Designing a minibinder against Arabidopsis early nodulin-like protein 14

The target, the phytocyanin domain of Arabidopsis thaliana early nodulin-like protein 14: NEVTVGGKSGDWKIPPSSSYSFTEWAQKARFKVGDFIVFRYESGKDSVLEVTKEAYNSCNTTNPLANYTDGETKVKLDRSGPFYFISGANGHCEKGQKLSLVVIS

The starting design, a 94-residue helical minibinder: MIEEIKEVLRKLFLKYSGKVNEDSVDFAAELVMEGEYSDAAPYFVHYALQDDSKQYEFLADLKRIKKEMEGKNEKLAEALKYMIEYLKSKIASQ

Backbone model:
Amino acid sequence: NEVTVGGKSGDWKIPPSSSYSFTEWAQKARFKVGDFIVFRYESGKDSVLEVTKEAYNSCNTTNPLANYTDGETKVKLDRSGPFYFISGANGHCEKGQKLSLVVIS
Amino acid sequence: MIEEIKEVLRKLFLKYSGKVNEDSVDFAAELVMEGEYSDAAPYFVHYALQDDSKQYEFLADLKRIKKEMEGKNEKLAEALKYMIEYLKSKIASQ
């Protein structure tokens, strides 16, 4: 099953208001092992970084677990437990372009 | 029985995340009712505990509520056991 990040808009971008949270959106999606999470953004202007919890909390973009720039990033959720994603674009994570989710078996 | 589970989870969710996401409360409660404790624990703890500085207070609350539920709501008591162990593991990995 594929689930596109971005709620109604389907876009990976700085959220439209400070009250919007990708993580709150993720709770409704209810991810299971084997699902794909899909990020859509403009290649060359944004990116998807898979990161540790510590990097997620500090918006540290320097040593990601994975770095995707292809504009339509599909990540297979191949283990249960938490996953953490941030934007690699300068300042974007601090403005709320970040997502944490938990995958259930 | 599920309504008691939801009420406990709702109160914890509010205390540790600052607002209630009813979809999350409902899903976690469904997992508890189905006996899917190994999934219920990471799901609930992850979304409810938004501020790690409160993790020890959260752990204490989970332990207290588990004791209260033993003999009264065994599914919830068992789910709380899994949540306690998940949170301890999460804390130990820091």

The site combined a target helix carrying T23, E24, Q27 and K28 with a largely hydrophobic patch around Y84, L101, V102 and I104. The target's S100 and S105 offered hydrogen bonds, and its R30 and K53 positive charges. The binder met this surface mainly with its second and third helices and nearby loops.

All structures and binding effects here were computed, not measured. Each design added substitutions to the baseline, the best sequence up to that point.

The first design, F27→W + D39→V + D52→Q, was far less likely to bind, by the model. Binder F27 had rested against target R30 and I104, binder D39 had hydrogen-bonded to target S105, and binder D52 had formed a salt bridge with target K53. The new sequence had no reliable placement on the target, and no single substitution could be blamed.

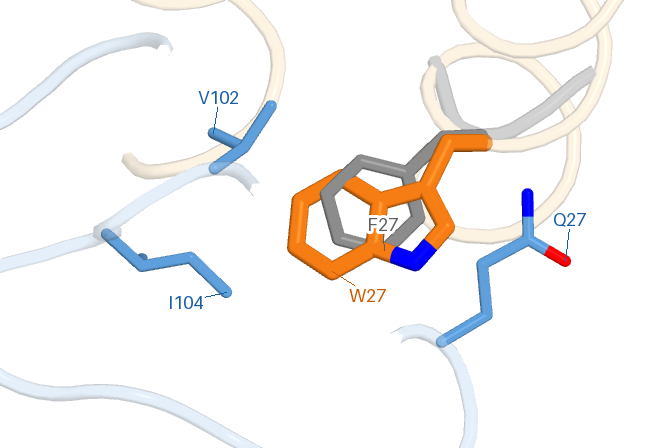
F27→W near target Q27, V102 and I104, with the old binder overlaid on the new pose and, as in every close-up, the old side chain gray, the new one orange and target residues blue. Dashes in these pictures mark polar contacts in a single prediction; only those that persist from model to model count as bonds in the text.

H46→W was predicted to impair binding severely. From the third helix, the histidine had lain against target Y84, L101 and V102 while hydrogen-bonding to target S100. Tryptophan was probably too large for that spot, though the resulting complex was too uncertain to confirm it.

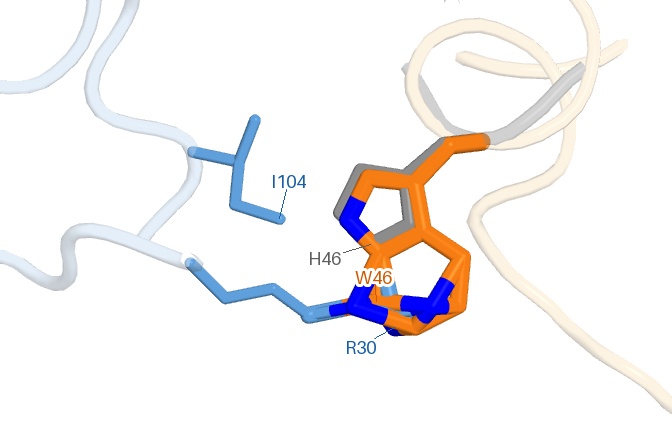
H46→W near target R30 and I104, with the old binder overlaid on the new pose.

With D52→S, predicted binding was much weaker, and the model settled on no convincing arrangement. This loop aspartate had paired with target K53. Serine, small and neutral, presumably offered the lysine neither a charge nor much surface to lean on.

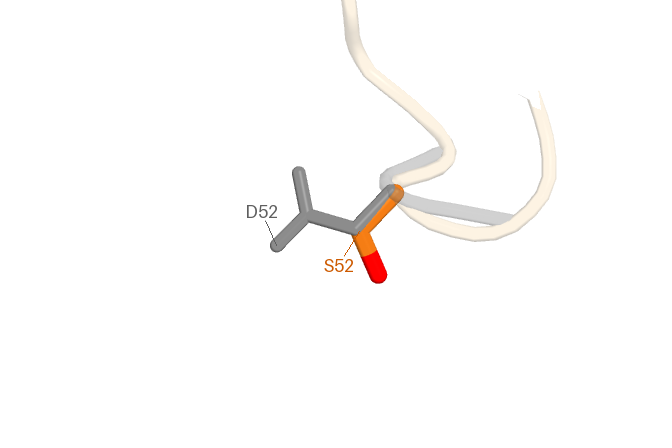
D52→S, with the old binder overlaid on the new pose and no target residue close enough to draw.

F27→Y + D39→Y was computed to be highly unfavorable. Both original residues had touched target I104, and the aspartate had also bonded to the backbone and side chain of target S105. Tyrosines may have crowded this corner, but their contacts could not be established.

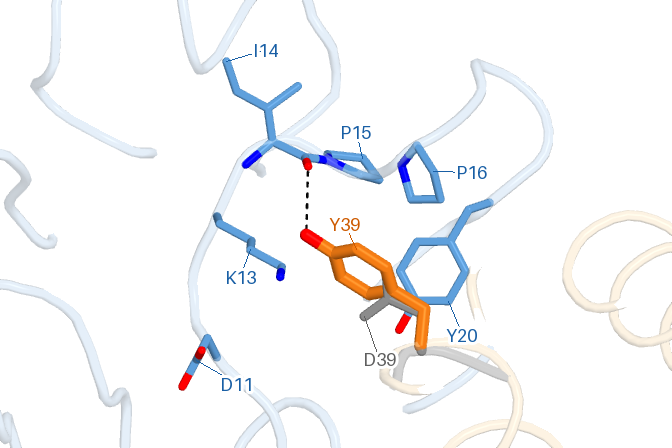
D39→Y near target K13, I14, P15 and Y20, with the old binder overlaid on the new pose.

F27→D weakened predicted binding. On the second helix, the aspartate gained a salt bridge with target R30 but gave up the ring's contact with target I104, and binder Y43 lost its hold on target Q27 and V102. A charge pair was apparently poor compensation for hydrophobic packing.

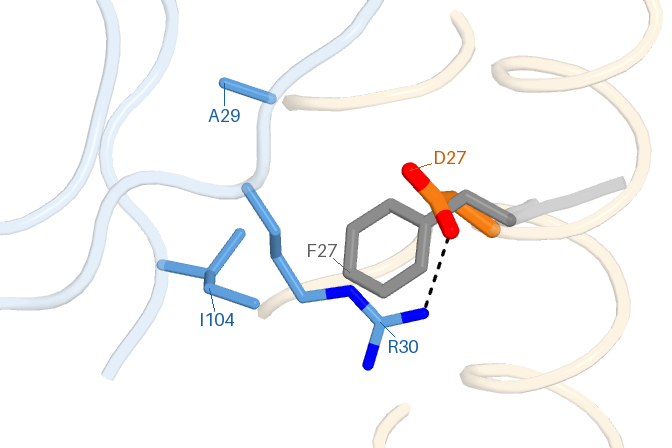
F27→D with target A29, R30 and I104.

D39→H made the design far less likely to bind, by the model, and left no trustworthy complex. The short carboxylate had probably suited target S105 in a way that a bulkier ring could not copy. The starting sequence was still the baseline.

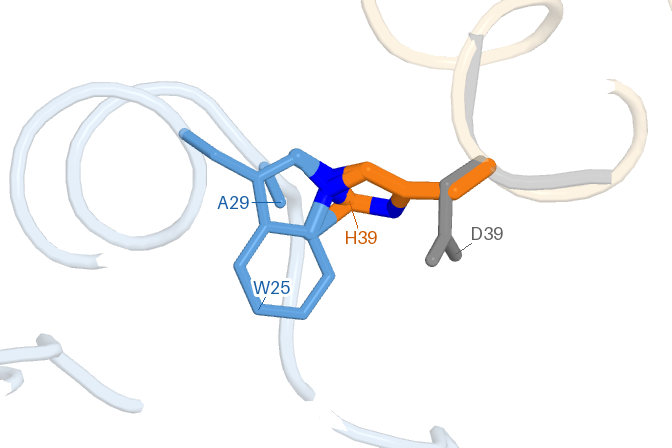
D39→H near target W25 and A29, with the old binder overlaid on the new pose.

N21→Y + D52→Y + K90→Q was predicted to improve binding greatly and became the baseline. Binder position 21, in a loop, traded a hydrogen bond to target Q27 for one to E24 and lay against target E24 and K28. Binder Y52 replaced its salt bridge with packing against target K53 and N57. On the fifth helix, K90→Q removed a positive charge close to target K53. Relief of that repulsion plausibly helped, but the three effects could not be separated.

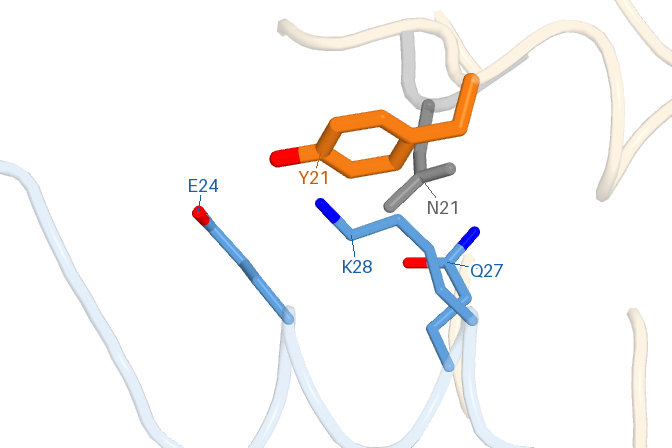
N21→Y with target E24, Q27 and K28.

For S24→Q + Y52→S, predicted binding was much weaker. The longer glutamine, on the second helix, still touched target Q27 but lost the serine's hydrogen bond, while binder S52 made no lasting contact. Binder K19 and Y21 also lost contacts with target E24. Either substitution could have been responsible.

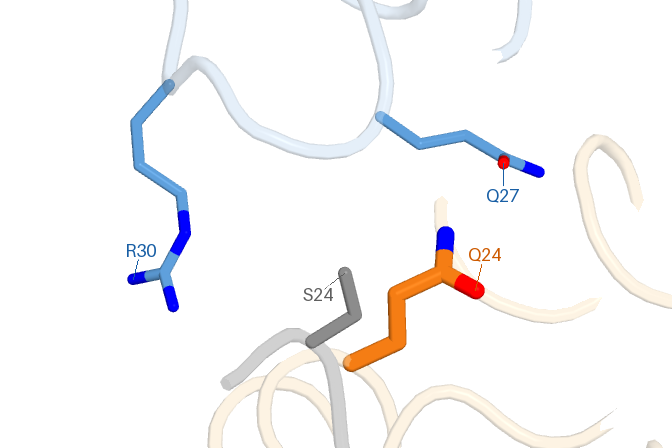
S24→Q with target Q27 and R30.

Y21→D + S93→Q left predicted binding about the same, and was not kept. Binder D21 only grazed target Q27 and K28, and binder position 93 stayed at the margin of target E54. The tyrosine's contacts therefore seemed dispensable, although gains elsewhere may have masked their loss.

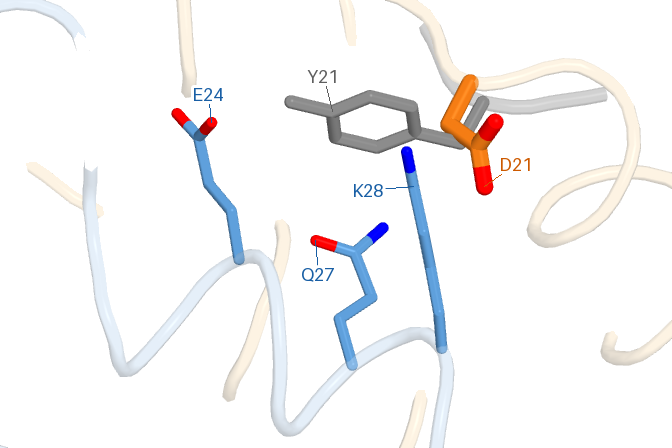
Y21→D with target E24, Q27 and K28.

Q50→S was computed to be strongly unfavorable, with no dependable docking arrangement. This loop glutamine had only brushed target T23, so its contacts did not explain the result.

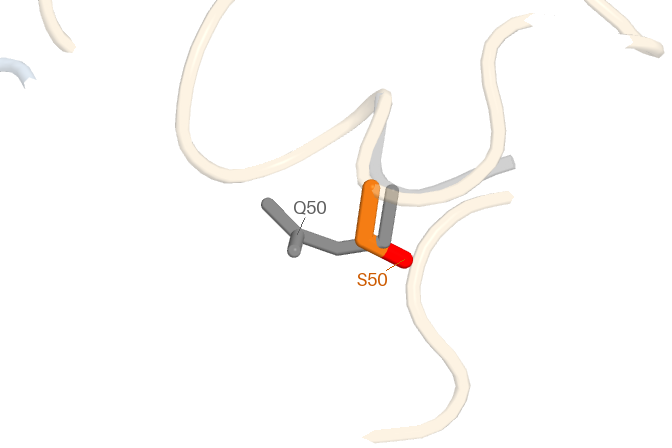
Q50→S, with the old binder overlaid on the new pose and no target residue close enough to draw.

Y52→D was more likely to bind, by the model, and became the baseline, retaining binder Y21 and Q90. The restored aspartate made only glancing contact with target K53 and N57, where the tyrosine had packed. Attraction to the lysine, which does not require close contact, may have outweighed the lost packing.

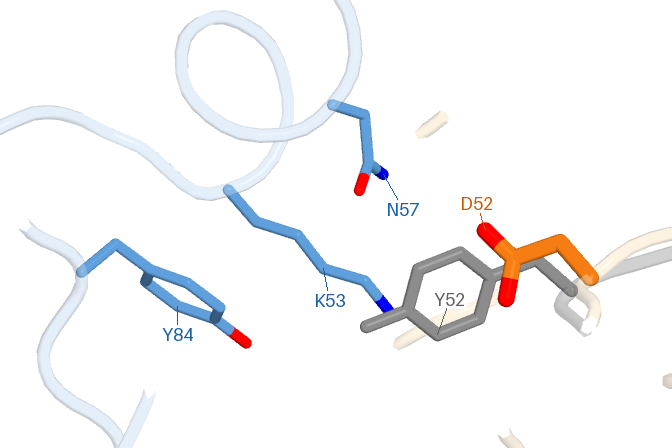
Y52→D with target K53, N57 and Y84.

Y47→F was predicted to impair binding. The ring, on the third helix, stayed against target T23, Q27 and V102, but without its hydroxyl it could not hydrogen-bond to the V102 backbone. Binder K19 and Y21 also lost their bonds to target E24, so the cost may not have been purely local.

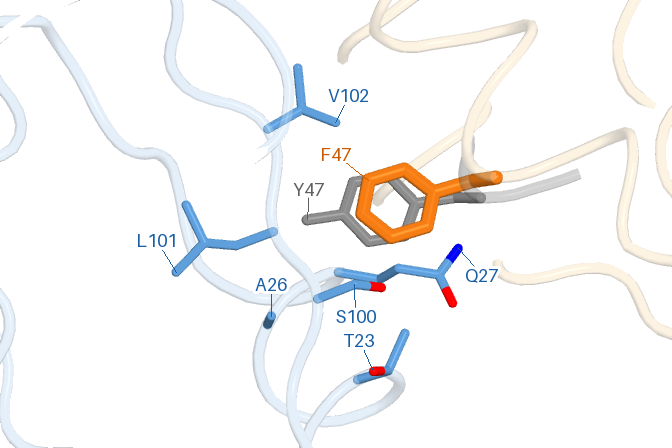
Y47→F with target T23, Q27, L101 and V102.

P42→H + H46→F + Y47→N gave much weaker predicted binding. Binder H42 only skimmed the target, and binder F46 spread across more of the strand surface but lost the hydrogen bond to target S100. Binder N47 touched only target Q27, no longer T23 or V102. Losing that ring was a plausible cause, but it was not tested alone.

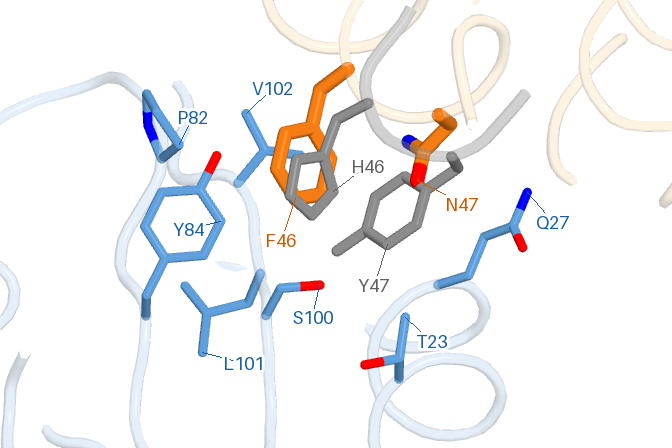
H46→F + Y47→N with target T23, Q27, Y84, S100 and V102.

By the model, S24→K + P42→A was far less likely to bind. The lysine bonded to the backbone of target Q27 in place of its side chain, and binder K19 and Y21 lost their links to target E24. Alanine, like the proline, hardly reached target V102. As with glutamine earlier, a long residue at binder position 24 may have displaced the neighboring loop.

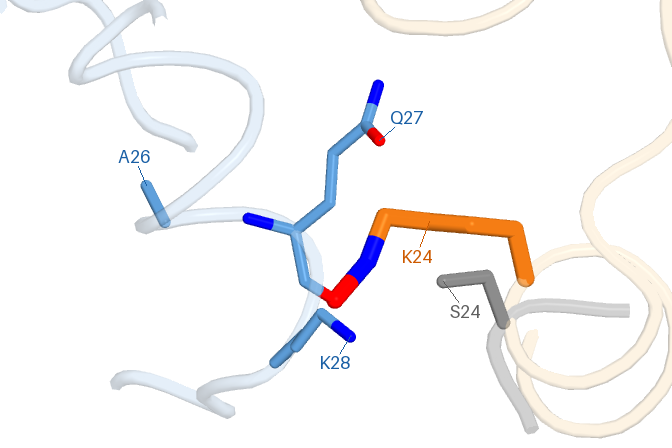
S24→K with target A26, Q27 and K28.

Q90→L was computed to be roughly neutral, so the glutamine stayed. It had lightly touched target Y84, and leucine did the same to target K53. This fit the idea that avoiding a positive charge here mattered more than the choice of neutral side chain.

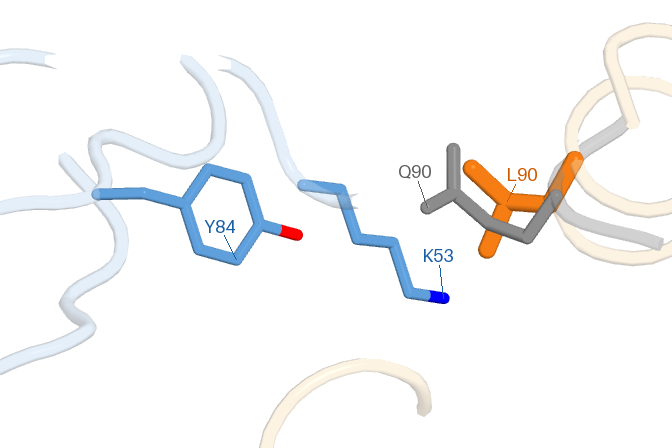
Q90→L with target K53 and Y84.

F13→Q made little difference to predicted binding, and the baseline held. The phenylalanine, on the first helix, had sat at the fringe of target Q27, and glutamine found no consistent partner. Nearby contacts were reshuffled without a clear net effect.

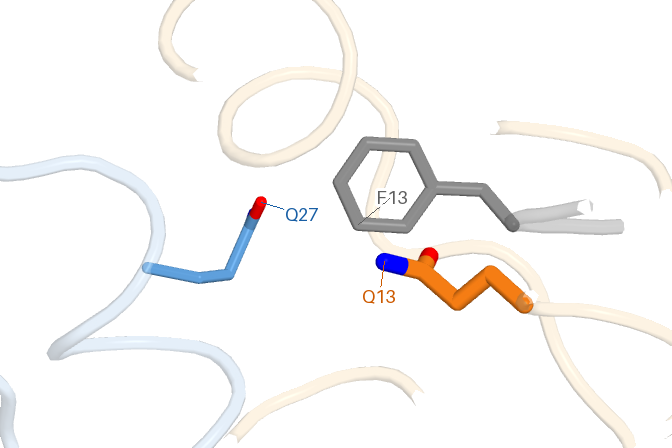
F13→Q with target Q27.

Y21→N + Y47→F was predicted to improve binding slightly and became the baseline. The restored asparagine hydrogen-bonded to target Q27 and rested against it, while binder F47 kept the tyrosine's packing. Binder E30 paired with target R30 and binder L31 met target I104, but both contacts had also appeared with Y47→F alone. Those two designs differed only at binder position 21, so asparagine was the better companion for F47, perhaps because it did not depend on reaching target E24.

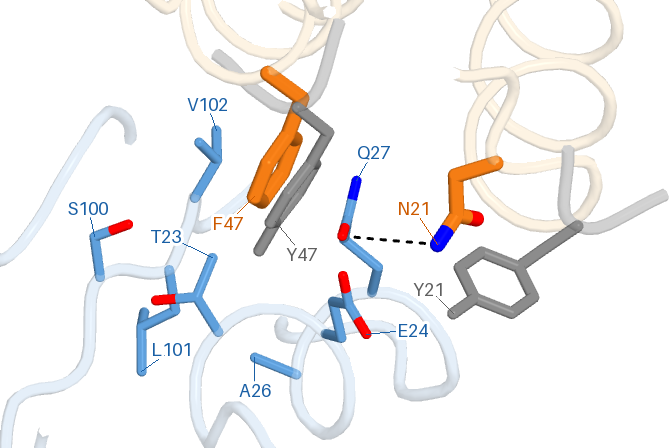
Y21→N + Y47→F with target T23, E24, Q27 and V102.

That was the best design overall: MIEEIKEVLRKLFLKYSGKVNEDSVDFAAELVMEGEYSDAAPYFVHFALQDDSKQYEFLADLKRIKKEMEGKNEKLAEALKYMIEYLKSQIASQ

Its predicted binding was far stronger than that of the start, yet after two reversions it differed only by Y47→F + K90→Q. In its modelled complex, binder D52 again formed a salt bridge with target K53. K90→Q was present in every improved design, though never tested by itself.

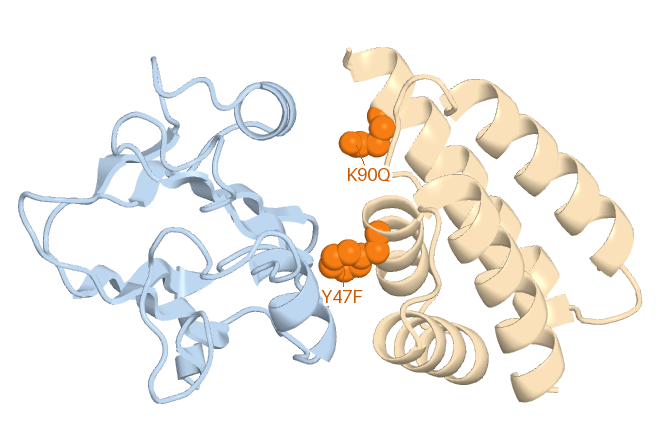
The final complex, with the target pale blue, the binder pale orange and the side chains changed from the start as orange spheres.

Taken together, the predictions favored a binder that covered the target's hydrophobic patch with rings: binder F27 on target I104 and R30, binder Y43 on target V102, and binder F47 on target T23, Q27 and V102. Tyrosine also served at position 47, and was preferred when binder position 21 was tyrosine. At binder position 46 they favored histidine, which could pack while hydrogen-bonding to target S100.

Around that core, they favored short polar residues, with binder N21 and S24 facing target Q27 and binder D39 facing target S105. Charges were complementary: binder K19 with target E24, binder E30 with target R30, and binder D52 with target K53, alongside a neutral binder position 90. The things to avoid were bulky replacements at binder positions 39 and 46, aspartate at 27 and serine at 50 or 52, and, less certainly, long side chains at 24, loss of the ring at 47 and a positive charge near target K53.